Q: The target is a DUF3986 family protein from Bacillales.

Target sequence: MSDYIVYSTHMKPSKIKGEFPDIFYEYIAVDSAIGFFYTLTNDRENAYIFDESQLEDARFIADCWRMKIKEV

Starting nanobody (VHH) sequence: QVQLQESGGGLVQPGGSLRLSCAASGFTFSDYIMSWVRQAPGEGREWVSDIDDDGSTIYYADSVKGRFTIARDNVKNTLYLLMDSLKSDDTAVYYCARIRDILSSSREDIYWGQGTQVTVSS

Predicted structure:
């Protein structure tokens, strides 16, 4: 049985020439305050875990948001 | 034991090309952001390029953009740097670096390879 996350990688140029870019991730999360809907988090711990039965939903969201899926 | 072994450096004339390789072992290569960094004689380290875990997100320093191509092969656990239109300013030791695991919330130390020398004769 496989679980998945939906995420994207972002790289932002450093203000200091020659230094590594700033790197951060965005993950799909769930917010249920006013109903079930997807939102974004930078915290891996808050990433929504899609199970195998939800894989088609994960694919749809990833495509719509230009994100990617990784098995976890 | 994390290991990064660079190869493919050498002496080349201006306008020439080289392909650098970095063989990785001791970690799950496909989970990490990888980087190339270079250091010219008497200079500090200069970031060259980053590539994310699956290769879909790539960044280049302005000094190499359009001339260098970063790539990875997650089956062979190898990182590449294809360098075209080489200039004397590109002379440096080039290091492969393991930057960050996308599946971990913990900060990790950057691991460096031993480096491979690239010399562009003027």
């Amino acid at each position: 049985m496989s679980d998945y996350i939906v995420y994207s990688t972002h790289m932002k140029p450093s203000k200091i020439k020659g230094e590594f870019p700033d790197i951060f991730y965005e993950y799909i999360a769930v917010d249920s305050a006013i109903g079930f809907f997807y939102t974004l988090t930078n915290d891996r711990e808050n990433a929504y875990i899609f199970d195998e039965s939800q894989l088609e939903d994960a694919r749809f969201i990833a495509d719509c948001w230009r994100m990617k899926i990784k098995e976890v | 034991q994390v290991q990064l072994q660079e190869s493919g450096g050498g002496l080349v004339q201006p306008g020439g090309s080289l392909r650098l390789s970095c063989a990785a072992s001791g970690f799950t290569f496909s989970d990490y952001i990888m980087s190339w960094v270079r250091q010219a004689p008497g200079e500090g380290r200069e970031w060259v390029s980053d590539i994310d875990d699956d290769g879909s997100t790539i960044y280049y320093a302005d000094s190499v953009k359009g001339r260098f191509t970063i790539a990875r092969d997650n089956v062979k656990n190898t990182l590449y740097l294809l360098m075209d239109s080489l200039k004397s300013d590109d002379t440096a030791v080039y290091y492969c670096a393991r930057i960050r695991d996308i599946l971990s919330s913990s900060r990790e130390d950057i691991y460096w390879g031993q480096g491979t020398q690239v010399t562009v004769s003027s």

A: Every structure and every change in binding discussed here is a prediction, not a measurement.

Q: Numbering each chain sequentially, the first step is S56D in the binder's CDR2, where the serine hydrogen-bonds to target K68. How does predicted binding shift, if at all?

A: It doesn't shift appreciably, so the starting design remains the parent. The aspartate rests against K68 without forming a salt bridge, and the hydrogen bond is gone. One modest contact seems to replace another.

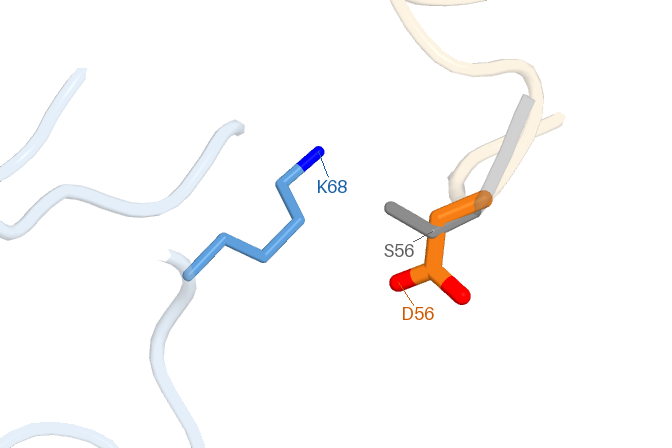
S56D beside target K68, with the old side chain in gray, the new one in orange and the target in blue. In every panel, a dashed line is a polar contact in that particular model; some don't hold up in repeat predictions, and the text doesn't count them.

Q: In CDR3, binder R100 hydrogen-bonds to the backbone of target I23 and lies against target Y25. Is R100L likely to harm binding?

A: No, it is likely neutral, and it is not kept. Leucine loses the hydrogen bond but still meets Y25, while binder E46 picks up target G18. The arginine's bond appears dispensable.

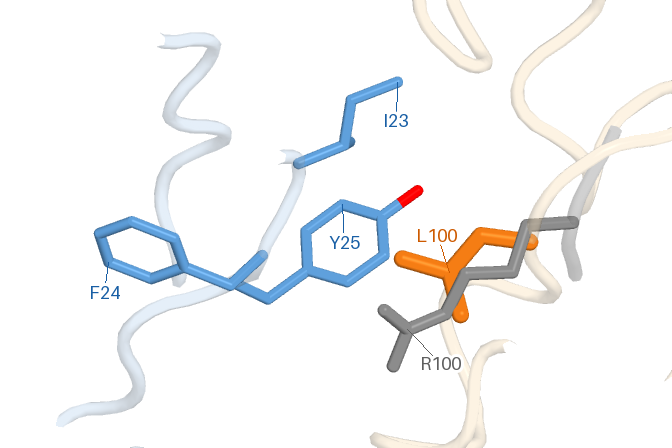
R100L with target I23, F24 and Y25.

Q: Binder Y59, in CDR2, touches target M11 and P13. Is binding predicted to be worse or better with Y59W?

A: Neither, so tyrosine stays. Tryptophan lies along target T9, H10 and M11 instead, and other contacts around target F20, P21 and I23 reshuffle. The gains and losses may cancel.

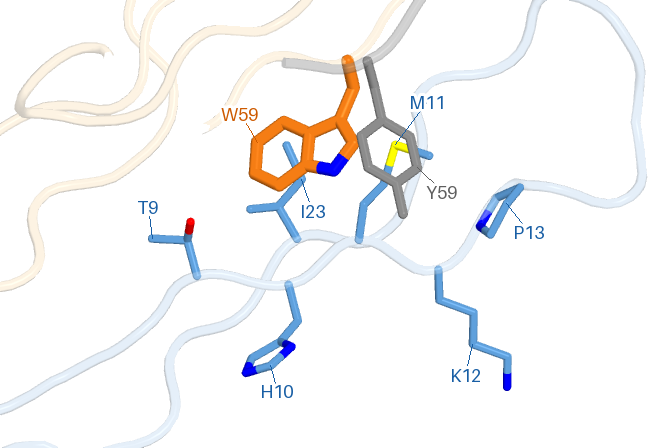
Y59W with the target stretch from T9 to P13, and I23.

Q: Also in CDR2, D52 hydrogen-bonds to target T9, sits against it and forms a salt bridge with target K68. How does predicted binding shift with D52Q?

A: It shifts sharply downward, and the substitution is rejected. The variant has no reliably modelled binding position, so its contacts cannot be read. Glutamine is longer and uncharged, which suggests that the aspartate's charge, its compact fit or both matter here.

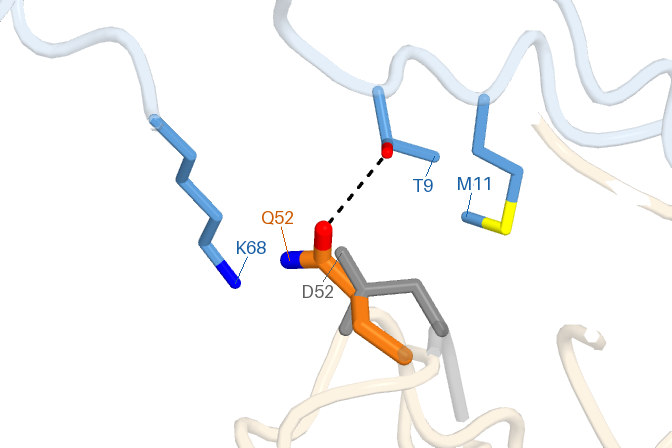
D52Q with target T9, M11 and K68.

Q: Binder S105, in CDR3, only grazes target E45. Is S105R likely to be harmful?

A: No, it is expected to be neutral, and the parent stands. Arginine does form a salt bridge with E45. Such a pair may gain little once the costs of shedding water and restraining a flexible side chain are paid.

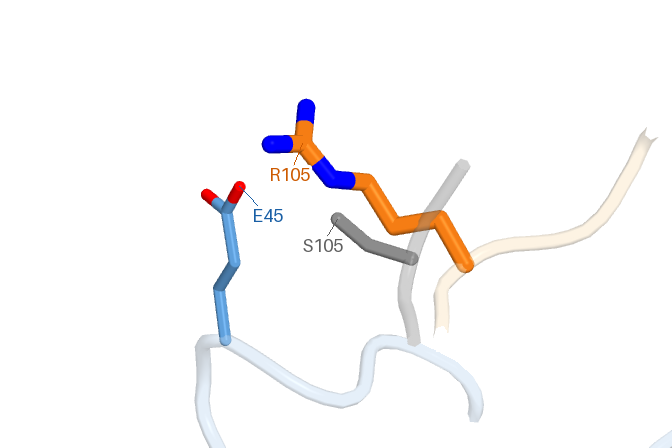
S105R with target E45.

Q: Back at binder S56, with its hydrogen bond to target K68, is modelled binding worse or better with S56Y?

A: Worse, so serine stays. Tyrosine finds no lasting contact with the target. Aspartate also loses the hydrogen bond, at no clear cost, so the likelier trouble is the ring's bulk or losing touch with K68 altogether.

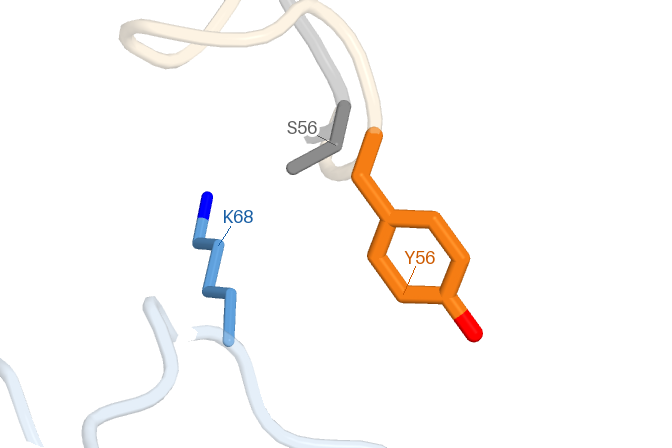
S56Y with target K68.

Q: D53, in CDR2, lies against target Y7, hydrogen-bonds to it and forms salt bridges with target K68 and K70. Does D53V shift predicted binding?

A: Yes, far downward, and it is discarded. This variant cannot be placed on the target with confidence. Valine's side chain can neither accept a hydrogen bond nor pair with lysine, so it probably removes a central polar anchor.

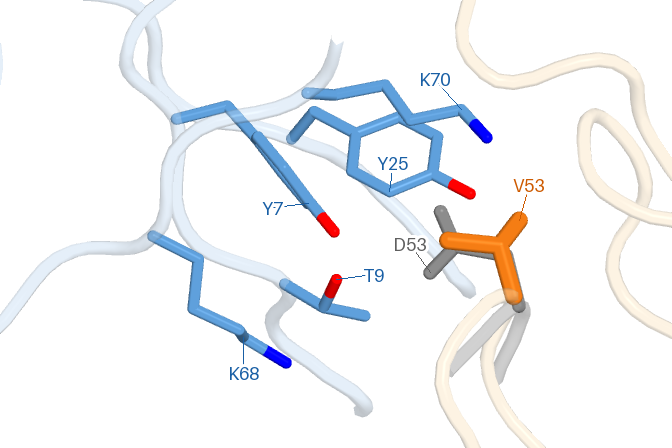
D53V with target Y7, T9, Y25, K68 and K70.

Q: Another CDR2 aspartate, D50, rests against target M11 and P21. Is D50L likely to hurt binding?

A: No, it is likely neutral, and it is not carried forward. Leucine touches the same residues, and binder I33 gains target M11. However, binder V37 leaves target F20, and the hydrogen bonds from binder W47 to target G18 and from binder D52 to target T9 disappear. These losses may offset a better match to nonpolar neighbors.

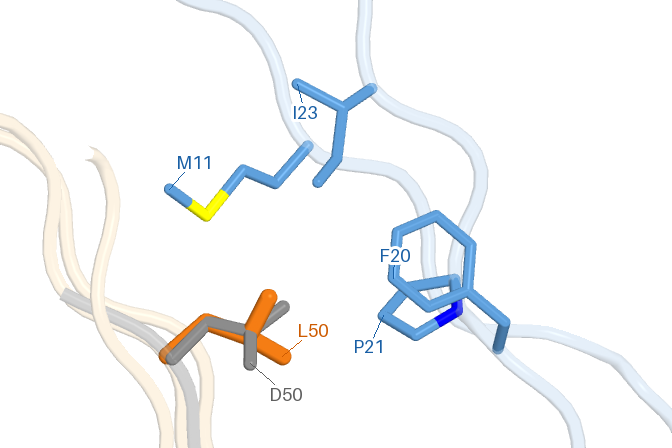
D50L with target M11, F20, P21 and I23.

Q: Returning to binder R100, which meets the target's I23 backbone and Y25, is binding expected to be worse or better with R100I?

A: Neither, and arginine stays. Like leucine, isoleucine keeps Y25 and gives up the hydrogen bond. Binder I33 gains target M11, while binder V37, I110 and W112 lose target F20. Covering Y25 may be all this position needs to do.

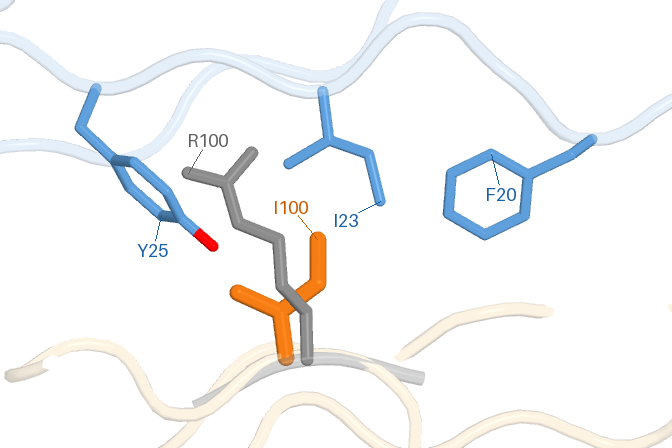
R100I with target F20, I23 and Y25.

Q: The parent still has D50 against target M11 and P21. How, if at all, does computed binding shift with D50F?

A: It shifts upward, and this design becomes the parent. Phenylalanine keeps M11 and P21 and extends to target F20 and I23. Binder I33 gains M11, although binder V37 and I110 lose F20 and binder W47 loses P21. Since leucine brings no gain, removing the charge seems insufficient; the broad aromatic ring probably fills this hydrophobic patch more completely.

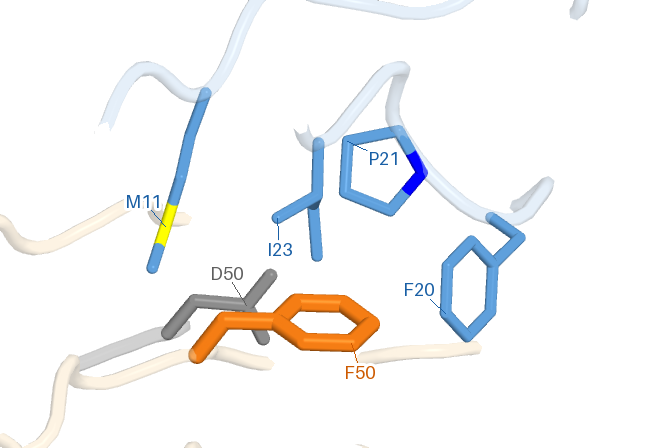
D50F with target M11, F20, P21 and I23.

Q: In this parent, I33 of CDR1 touches target M11 and Y25. Is I33M likely to be harmful?

A: Yes, it is predicted to weaken binding, so isoleucine stays. Methionine keeps Y25 but exchanges M11 for target I23, while binder E46 and W47 settle against target G18. The stiffer, branched isoleucine may fit better between M11 and Y25.

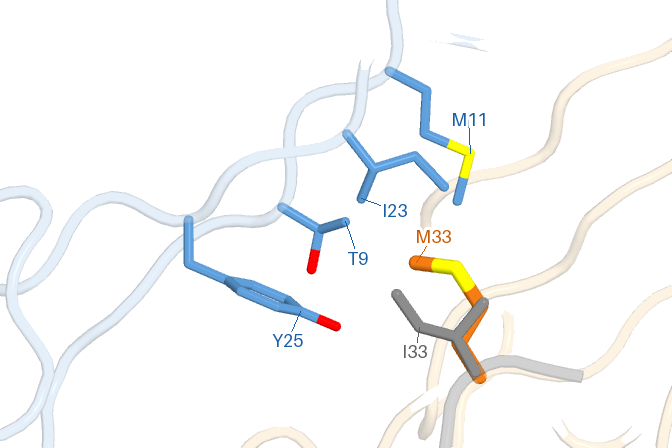
I33M with target T9, M11, I23 and Y25.

Q: Binder S105 still just brushes target E45. Is predicted binding worse or better with S105W?

A: It is about the same, and the parent is unchanged. Tryptophan makes no consistent target contact, and the backbone of binder I102 loses its hydrogen bond to target Y27. A large ring presumably adds little without a surface to settle on.

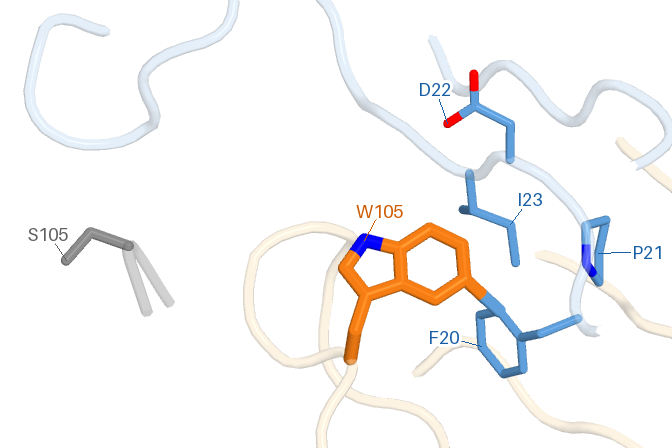
S105W, with the old binder overlaid on the new pose, and target F20, P21, D22 and I23.

Q: At that same serine, at the edge of target E45, how does modelled binding shift with S105P?

A: It shifts upward, and S105P joins D50F in the parent. Proline sits against target Y25 and R44, contacts that neither arginine nor tryptophan makes. Target T9 meanwhile loses its hydrogen bond to binder D52 and its contact with binder T57. The compact ring may help both by fitting that surface and by restraining CDR3.

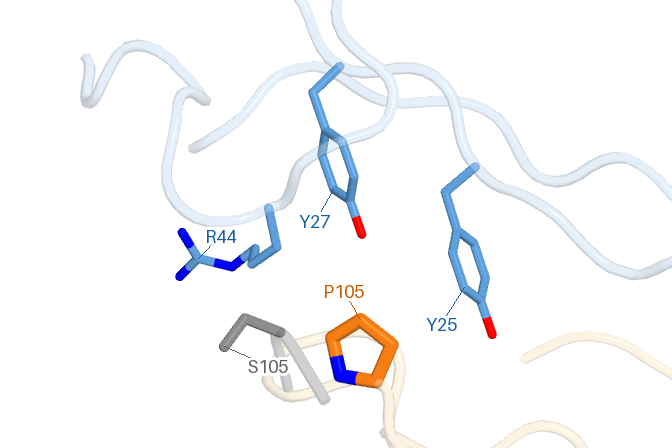
S105P, with the old binder overlaid on the new pose, and target Y25, Y27 and R44.

Q: D31, in CDR1, forms a salt bridge with target K70. Is D31N likely to harm binding?

A: No, it is likely neutral, and aspartate stays. Asparagine loses the bridge and hardly reaches K70. This charge pair seems secondary, perhaps because binder D53 also pairs with that lysine.

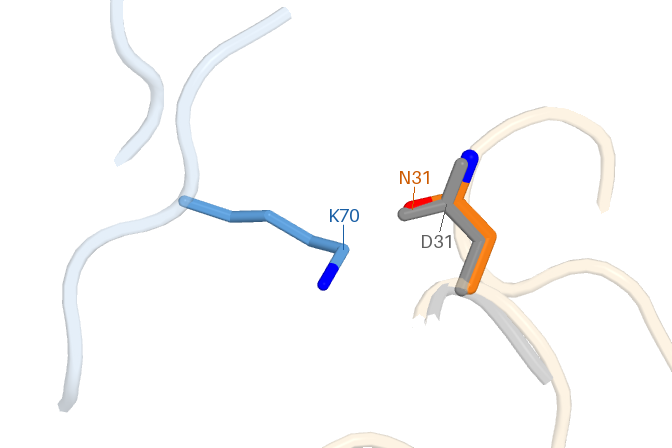
D31N with target K70.

Q: I102, in CDR3, contacts target Y7, Y25 and K70, and its backbone hydrogen-bonds to target Y27. Is binding predicted to be worse or better with I102P?

A: Better, so I102P enters the parent. Proline preserves all those contacts. Elsewhere, binder L103 gains target I5, binder S30 loses its backbone hydrogen bond to K70, and binder D53 stops pressing against Y7 while still hydrogen-bonding to it. The contacts alone don't explain the gain; proline may hold the loop nearer its bound shape.

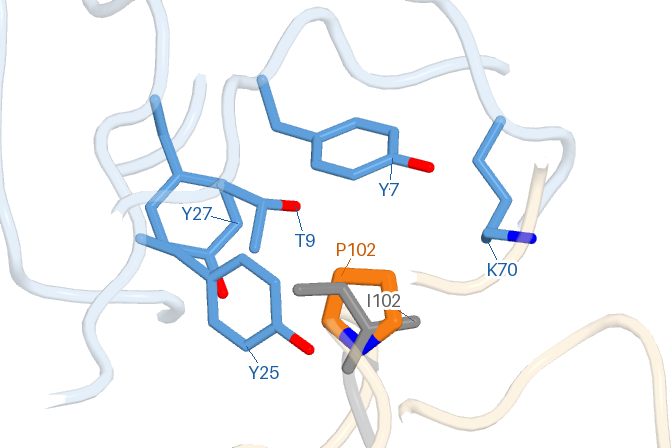
I102P with target Y7, T9, Y25, Y27 and K70.

Q: I51, in CDR2, makes only glancing contact with target M11. Does predicted binding shift with I51V?

A: It doesn't shift noticeably, and the parent stands. Valine is just as marginal against M11, so this side chain probably contributes little to the interface.

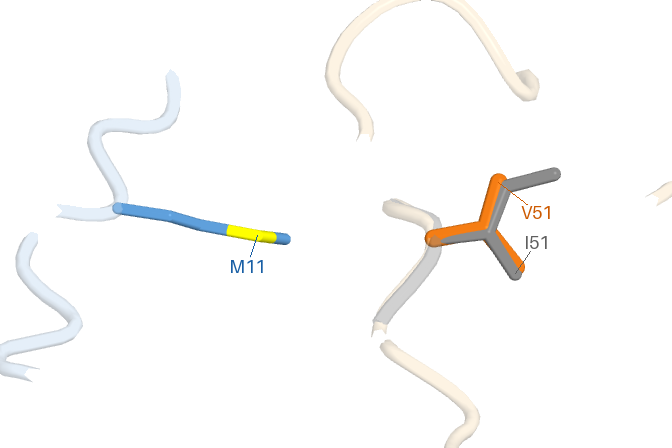
I51V with target M11.

Q: Which design comes out best overall?

A: The one carrying D50F/I102P/S105P. It is predicted to bind far better than the starting nanobody, and its interface is modelled with confidence.

Final sequence: QVQLQESGGGLVQPGGSLRLSCAASGFTFSDYIMSWVRQAPGEGREWVSFIDDDGSTIYYADSVKGRFTIARDNVKNTLYLLMDSLKSDDTAVYYCARIRDPLSPSREDIYWGQGTQVTVSS

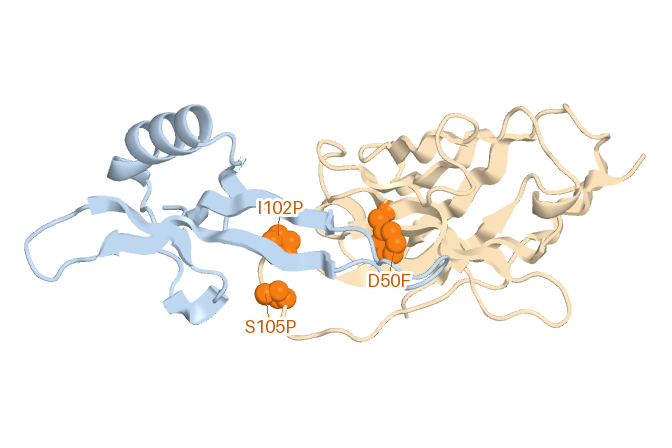
The whole final complex, with the target in pale blue, the binder in pale orange and the D50F/I102P/S105P side chains as orange spheres.

Q: What does this target want from a binder?

A: The predictions favor an acidic CDR2 facing target K68 and K70. Keep binder D52 and D53, where the uncharged replacements tried cause the largest predicted losses. Binder D54 also pairs with K68 but is untested. Other salt bridges seem to count for less: losing one at binder 31 or adding one at binder 105 changes little.

For the target's hydrophobic patch of M11, F20, P21 and I23, they favor an aromatic ring at binder 50, with phenylalanine ahead of both leucine and aspartate. Binder W47, Y59, I99 and I110 also contact this patch, and the branched I33 spans target M11 and Y25.

In CDR3, they favor compact, rigid prolines: P102 against target Y7, Y25 and K70, and P105 against target Y25 and R44. Binder positions 51, 59 and 100 tolerate the substitutions tried without gaining from them.

The predictions argue against a bulky ring at binder 56, a flexible methionine at binder 33 and, above all, giving up the aspartates at binder 52 and 53.